# Editing a minibinder against an HxlR-type helix-turn-helix protein

The starting design was a helical minibinder of 77 residues, aimed at an HTH hxlR-type domain-containing protein from Nitrobacteraceae. All structures here were computed, as was every verdict on whether an edit raised, lowered or preserved binding.

Target sequence, possibly one domain of the protein: MREPSFSRLNCSIARSLAVLGDAWSLLILRDALAGVRTFEGFTSGLGIARNTLTDRLRHLVEEGMLTQMDVGKRGTRFEYVPTVKAKEFQVALMAIMQWGDRWVSGRGNEPAVAFDRVSESAVAPLVLRSTSGRTVSSDELMYKPGRGATPVTRDYLTAKNKRLTRKPV

Starting binder: SGDEYERKYERLSPRNQRLVDFLLKIVEKIDDRIDKLEKIIDENGDDDDNEVLRDMIEKLEDIREYVVEKMAEIFEQ

Predicted structure:
């Protein structure tokens, strides 16, 4: 079920939650990006109830994360192919996985390790980086109004920036 | 649902509709070939010669995946 109130907020994170803000949608997308294409593949991989999967697949197709393809009768009638929009979300899924490995599973207990199959090297830790090339810590982030900022958003960011300039070094 | 797919297909240009139809025919031919190979494997039972047939199926599955991906890209345009 979608969260239409999130899609109306002047915040890209909130709007992204309207697309992907439930656990099943994220896990379906994870499996689709890993090559799962069929309804039966999703059910066997996730153990998700069939009516829940139907609803979540419809939502992901509506939001342009998956393309539903009629591929005839082999396996199932429909296959679900990740779009460019979905493939660009892979980095966000990796960030979630790396955070979960550290804070939920614990070091040494990672369920899976991501590798680049071309170089056979592990995926490096994700970091925030400025356009200058500098690695940016959470305490060093600051937000400016973008082109899409409403006056309410602009006032909010102004107040937020005053608090940030008061932080000790 | 199938209604959502049909609506997207109807919005494609006639040229892109023909391209999707053509690519789907390729998928059908690949599926027919895979089905024939699988029947031969089933008839053979536990036979070491089946490794060659399974390798052929894996290559056909890779080509099939590529074709389906190209079909899907047409709907993204």
């Amino acid at each position: 079920m979608r969260e239409p109130s999130f899609s109306r907020l002047n915040c890209s994170i909130a709007r992204s939650l309207a697309v992907l803000g439930d656990a099943w949608s994220l896990l379906i997308l994870r499996d689709a990006l890993a090559g799962v294409r069929t309804f039966e593949g999703f059910t066997s991989g996730l153990g998700i109830a069939r009516n829940t999967l139907t609803d979540r697949l419809r939502h992901l197709v509506e939001e342009g994360m998956l393309t539903q393809m009629d591929v005839g009768k082999r396996g199932t009638r429909f296959e679900y192919v990740p779009t460019v929009k979905a493939k660009e979300f892979q980095v966000a899924l990796m960030a979630i996985m790396q955070w979960g490995d550290r804070w939920v599973s614990g070091r040494g207990n990672e369920p899976a390790v991501a590798f680049d199959r071309v170089s056979e090297s592990a995926v490096a830790p994700l970091v925030l980086r400025s356009t200058s090339g500098r690695t940016v810590s959470s305490d060093e982030l600051m937000y400016k109004p973008g082109r899409g900022a409403t006056p309410v958003t602009r006032d909010y960011l102004t107040a937020k920036n005053k608090r940030l300039t008061r932080k000790p070094v | 649902s199938g209604d959502e797919y049909e609506r997207k297909y109807e919005r494609l240009s006639p040229r892109n509709q023909r391209l999707v139809d053509f690519l789907l025919k390729i998928v059908e031919k690949i599926d027919d070939r895979i089905d024939k190979l699988e029947k031969i494997i089933d008839e053979n039972g536990d036979d070491d010669d089946n490794e060659v047939l399974r390798d052929m199926i894996e290559k056909l599955e890779d080509i099939r995946e590529y074709v389906v991906e190209k079909m899907a890209e047409i709907f993204e345009q």

In the model, the binder's third helix lay across the target's strands. Binder Ala72 packed against target Thr67, Met69 and Val81, with Met71 and Phe75 also touching Met69. Binder Tyr5, on the first helix, met target Met69 and Asp70, while Leu24 and Val68 rested on target Val71. Around this patch, binder Arg64, Glu65 and Glu69 formed salt bridges with target Glu79, Arg37 and Lys87, respectively. Binder Glu76 touched target Thr83 and hydrogen-bonded to the backbone of Val84.

Each step was made on the best design so far, called the baseline, and compared with it.

## Step 1: Ser1Gln + Glu38Trp

Ser1Gln + Glu38Trp reduced predicted binding relative to the baseline. Binder Ser1, at the chain's tip, had only grazed target Gln68 and Phe78, and Glu38, on the second helix, had no steady partner. The variant could not be placed reliably on the target, and the old contacts did not explain the loss.

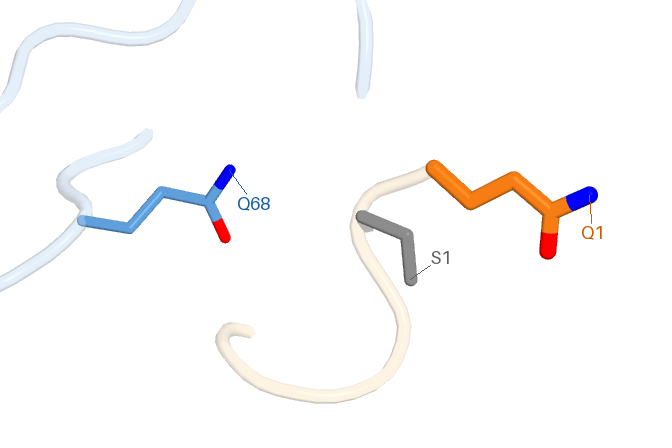
Ser1Gln near target Gln68, with the old side chain gray, the new one orange and target residues blue, as in all close-ups. In every panel, a dashed line is a polar contact in that particular model; the text goes by what most predictions agree on, which may be fewer bonds.

## Step 2: Glu38Gly

The predicted affinity of the Glu38Gly variant came out about even with the baseline. Neither residue made steady contact with the target, so the glutamate side chain seemed dispensable. The baseline was unchanged.

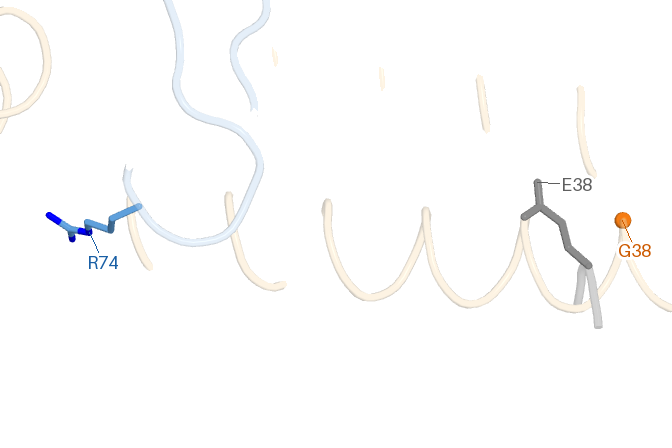
Glu38Gly, shown with target Arg74.

## Step 3: Tyr5Arg + Phe75Met

After Tyr5Arg + Phe75Met, the binder showed a loss in predicted affinity. Binder Tyr5 had packed against target Met69 and Asp70, and Phe75 against Thr67 and Met69. Both aromatic rings flanking Met69 were thus replaced by flexible chains, one of them charged. No dependable pose emerged, and the two edits could not be judged separately.

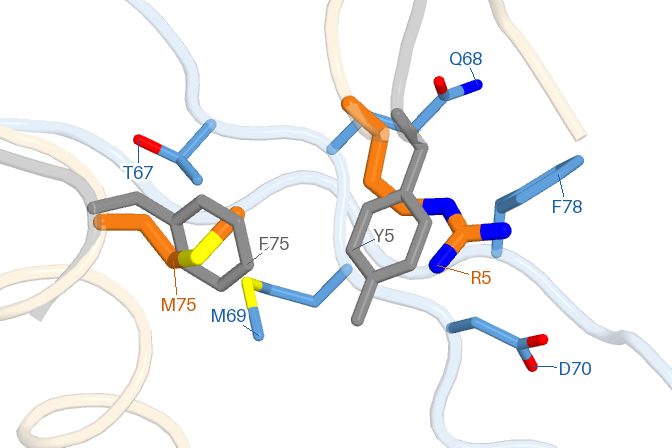
Tyr5Arg + Phe75Met beside target Thr67, Gln68, Met69, Asp70 and Phe78.

## Step 4: Glu38Asp

Introduced into the binder, Glu38Asp roughly conserved the computed affinity and was not adopted. The shorter acid also found no steady partner. Elsewhere, binder Glu69 switched its salt bridge from target Lys87 to Arg37, apparently at little cost.

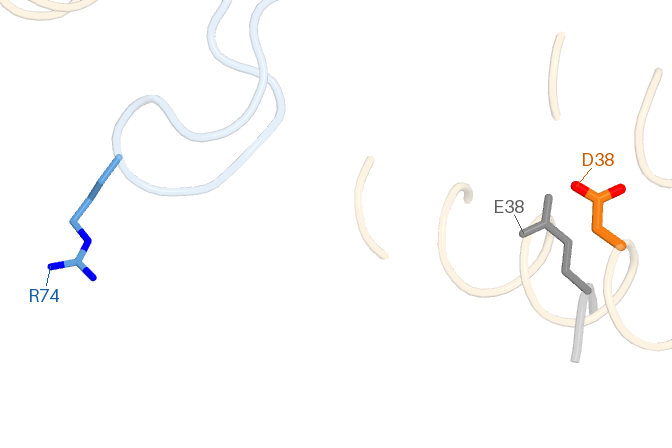
Glu38Asp, shown with target Arg74.

## Step 5: Ile34Asp + Glu38Trp

Ile34Asp + Glu38Trp left predicted affinity diminished, and the variant had no reliable pose. Neither second-helix position had been in steady contact with the target. Replacing a hydrophobic isoleucine with a charged residue may have disturbed the binder's own packing. Trp38 had now appeared in two losses, but never alone, so its role remained uncertain.

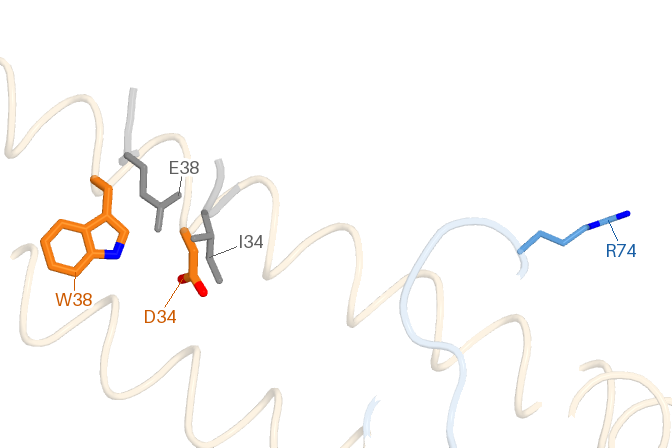
Ile34Asp + Glu38Trp, shown with target Arg74.

## Step 6: Val68Ala + Phe75Ser

With Val68Ala + Phe75Ser, the modelled affinity fell. Binder Val68 had covered target Val71, and Phe75 had covered Thr67 and Met69. Both edits stripped nonpolar surface from the third helix, a plausible cause, although the pose was too uncertain to show new contacts.

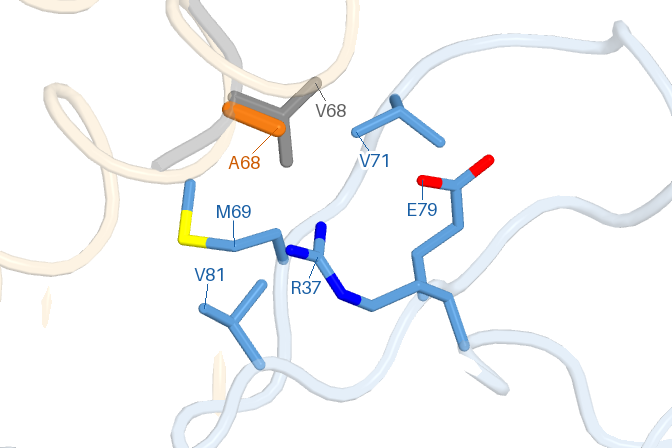
Val68Ala, with the variant laid onto the earlier pose, near target Arg37, Met69, Val71, Glu79 and Val81.

## Step 7: Glu28His

Glu28His improved predicted binding and became the new baseline. Binder Glu28, on the second helix, had lacked a steady partner. His28 hydrogen-bonded to the backbone of target Val71 and Gly72 and packed against Lys73. Loops often expose unpaired backbone groups, and histidine offers them both a hydrogen-bonding partner and a flat packing surface, which probably explains the gain.

Binder Tyr5 also picked up target Gln68 and Phe78, while Val68 slipped off target Val71 and Glu69 traded Lys87 for Arg37.

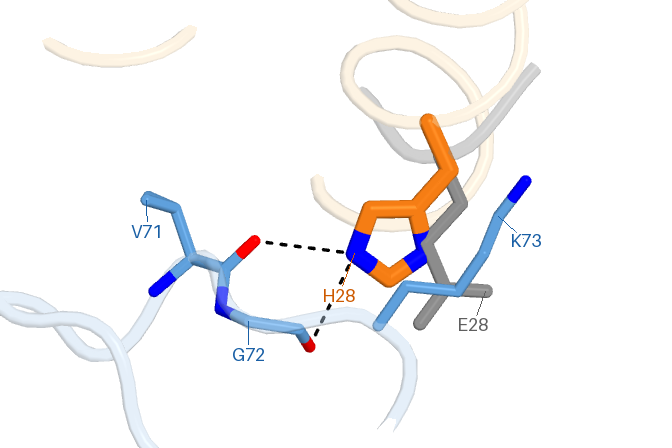
Glu28His beside target Val71, Gly72 and Lys73.

## Step 8: Met71Ala + Phe75Met

The predicted affinity of Met71Ala + Phe75Met came out ahead of the baseline, and both edits were kept. Both third-helix residues had packed against target Met69. Afterward, Ala71 only brushed it, while Met75 maintained the packing.

Less bulk may have let the binder settle differently. Its Glu4 reached target Val61 and its Glu76 reached Thr67, although the contacts of Tyr5 with Phe78, Leu24 with Val71 and His28 with Gly72 lapsed. Methionine was evidently acceptable at position 75 in this setting, which cast more suspicion on Arg5 in step 3.

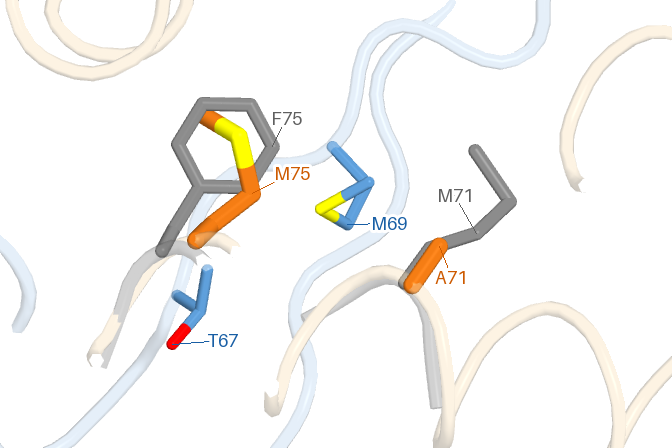
Met71Ala + Phe75Met beside target Thr67 and Met69.

## Step 9: Glu65Ala + Ile74Val

After Glu65Ala + Ile74Val, the binder showed a gain in predicted affinity, and the pair was carried forward. On the third helix, Ala65 gave up the salt bridge to target Arg37, and neither Ile74 nor Val74 steadily touched the target. Binder Glu69 also lost Arg37, and Arg64 came near the like-charged target Arg77.

The contacts explained little, except that His28 regained its hydrogen bond to target Gly72 and packed against it. Salt bridges exposed to water often contribute little, and those to Arg37 seemed expendable.

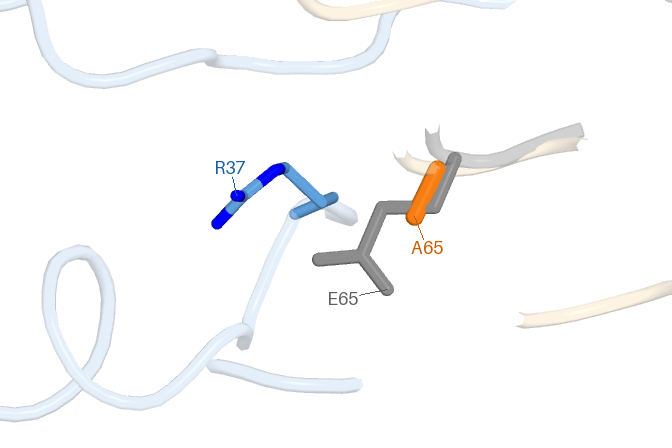
Glu65Ala, shown with target Arg37.

## Step 10: Glu4Asp + Tyr5Lys + Glu69Phe

Introduced together, Glu4Asp + Tyr5Lys + Glu69Phe severely compromised the computed affinity. Binder Glu4 had packed against target Val61, while Tyr5 had made a backbone hydrogen bond to Gln68 and lain along Gln68, Met69 and Asp70. Neither Asp4 nor Lys5 held any steady contact.

Binder Glu69, by then paired with target Lys87 again, became a phenylalanine that only skimmed Arg37, Val81 and Lys87. A new backbone hydrogen bond from binder Ala65 to Arg37 evidently could not offset the loss of both the first helix's grip and the salt bridge.

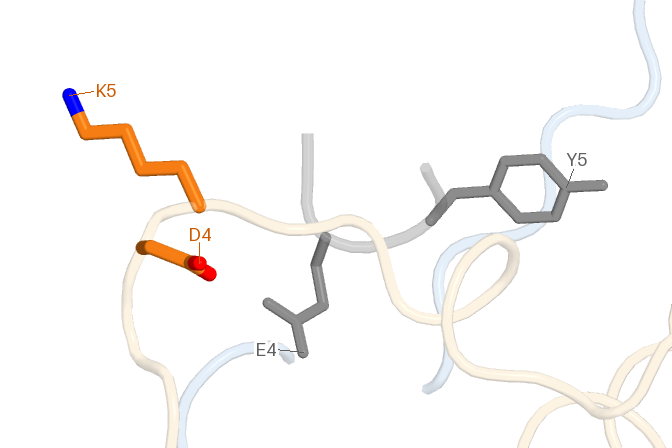
Glu4Asp + Tyr5Lys, with the old binder laid onto the new pose and no target residue close enough to draw.

## Step 11: Glu4Trp + Tyr5Asn

Glu4Trp + Tyr5Asn left predicted affinity below the baseline. Binder Trp4 packed against target Glu62 instead of Val61. Asn5 still touched Gln68 but lost the backbone hydrogen bond, along with Met69 and Asp70, probably because it could not span the strand as the tyrosine ring had. Elsewhere, binder Leu24 gained target Met69 and Glu76 lost its packing with Thr67.

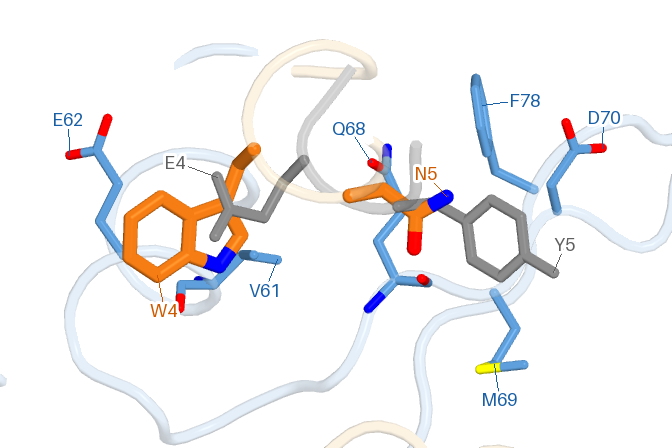
Glu4Trp + Tyr5Asn near target Val61, Glu62, Gln68, Met69, Asp70 and Phe78.

## Step 12: Asp3Thr + Glu4Pro + Ile57Val

With Asp3Thr + Glu4Pro + Ile57Val, the modelled affinity rose, giving a new baseline. In the binder's opening loop, Thr3 packed against target Phe78, where Asp3 had made no steady contact. Pro4 kept target Val61 and added Gln68. Position 57, on the third helix, had no steady partner before or after.

Compact, uncharged residues plausibly suited valine and phenylalanine better than acids did, and proline fits well at the start of a helix. No edit was isolated, so the credit belonged to the set.

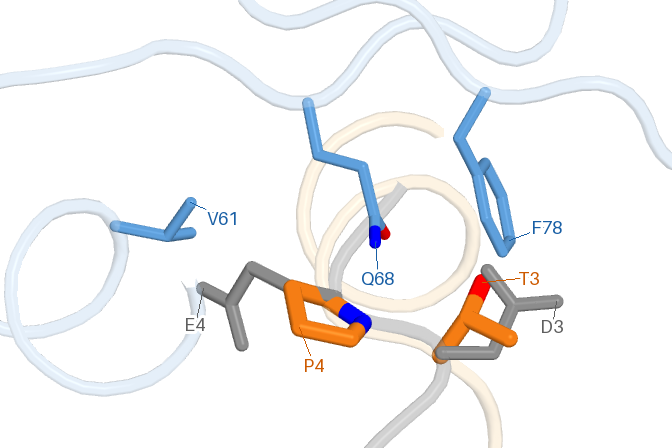
Asp3Thr + Glu4Pro beside target Val61, Gln68 and Phe78.

## Step 13: Asp31Trp + Val68Glu + Glu69His

Asp31Trp + Val68Glu + Glu69His sharply reduced predicted binding, leaving no trustworthy pose. Binder Asp31, on the second helix, had only grazed target Arg77. Val68 had been back against target Val71, and Glu69 had bridged to Lys87. Putting a charge against valine while removing the lysine's acidic partner could account for the loss, though the bulky Trp31 may have contributed.

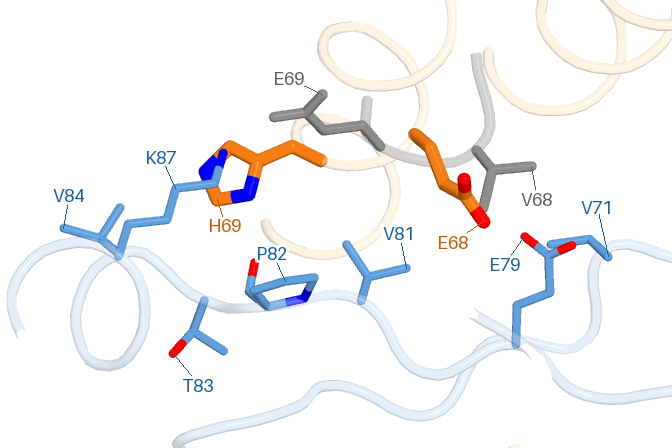
Val68Glu + Glu69His near target Val71, Glu79, Val81, Thr83 and Lys87.

## Step 14: Asp31Gln + Ala71Arg + Ala72Leu

The predicted affinity of Asp31Gln + Ala71Arg + Ala72Leu came out far behind the baseline, again without a reliable pose. Binder Asp31 and Ala71 had only lightly touched target Arg77 and Met69, respectively. Ala72, however, had nestled among target Thr67, Met69 and Val81. Leucine there may have propped the helix away from the strands, and Arg71 would have brought bulk and charge near Met69.

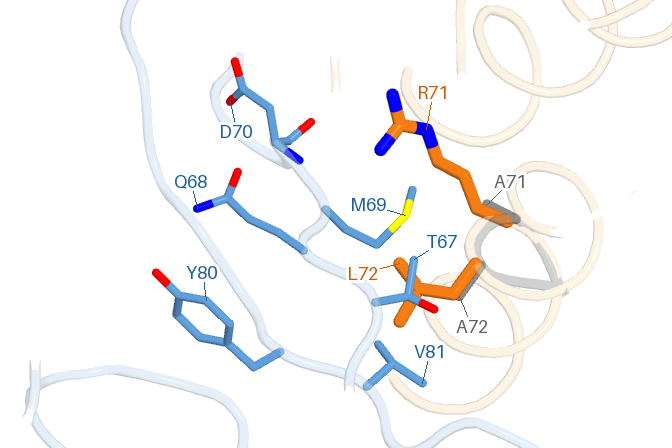
Ala71Arg + Ala72Leu, with the variant laid onto the earlier pose, near target Thr67, Gln68, Met69, Asp70, Tyr80 and Val81.

## Step 15: Pro4Ile + Glu76Tyr

After Pro4Ile + Glu76Tyr, the binder showed a loss in predicted affinity. Binder Ile4 retained target Val61 but lost Gln68. Near the end of the third helix, Tyr76 retained target Thr83 but lost the hydrogen bond and packing that Glu76 had made with Thr67. Either loss could have mattered.

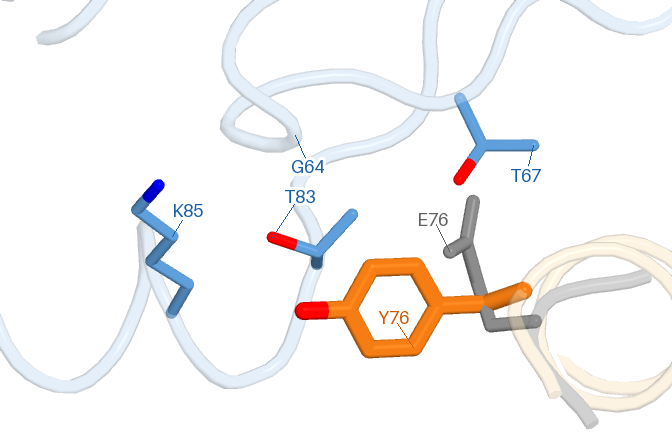
Pro4Ile + Glu76Tyr, with Glu76Tyr shown near target Gly64, Thr67, Thr83 and Lys85.

## The final design

The best design was the one from step 12, carrying Asp3Thr + Glu4Pro + Glu28His + Ile57Val + Glu65Ala + Met71Ala + Ile74Val + Phe75Met. It was predicted to bind far better than the start, and its interface was modelled with confidence.

Final binder: SGTPYERKYERLSPRNQRLVDFLLKIVHKIDDRIDKLEKIIDENGDDDDNEVLRDMVEKLEDIRAYVVEKAAEVMEQ

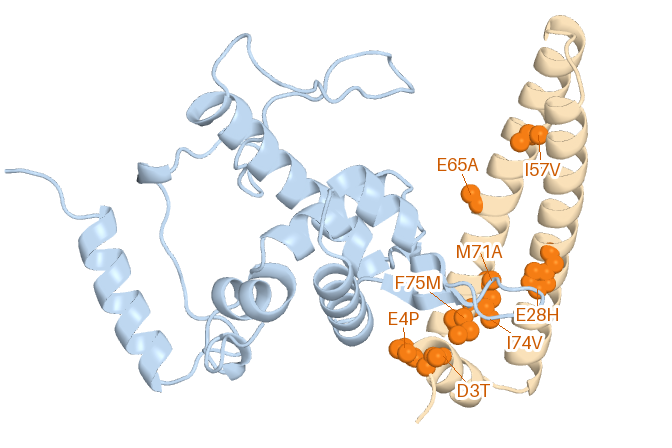
The final complex, with the target pale blue, the binder pale orange and side chains that differ from the start as orange spheres.

## What this target wants from a binder

The predictions favored close, mostly nonpolar cover over target Thr67, Met69 and Val81, supplied by small binder Ala72 and flexible Met75, with Ala71 alongside. Binder Val68 covered target Val71. At the N-terminus, they favored the ring of Tyr5 along target Gln68 to Asp70, and compact Thr3 and Pro4 against Phe78 and Val61.

Around that center, the best-supported choice was binder His28 against the backbone of the target's Val71 to Lys73 loop, the only gain traced to a single edit. The final model also paired binder Asp32 with target Lys73, Arg64 with Glu79, Glu69 with Lys87, and Glu76 with Thr67. Salt bridges to target Arg37 appeared optional, and binder position 38 accepted glycine or aspartate.

The predictions disfavored variants that replaced binder Tyr5, shrank or charged Val68, enlarged Ala71 and Ala72, removed the acid at 69 or 76, or placed tryptophan at 38. Each of these changes came with other edits, so they are cautions rather than isolated effects.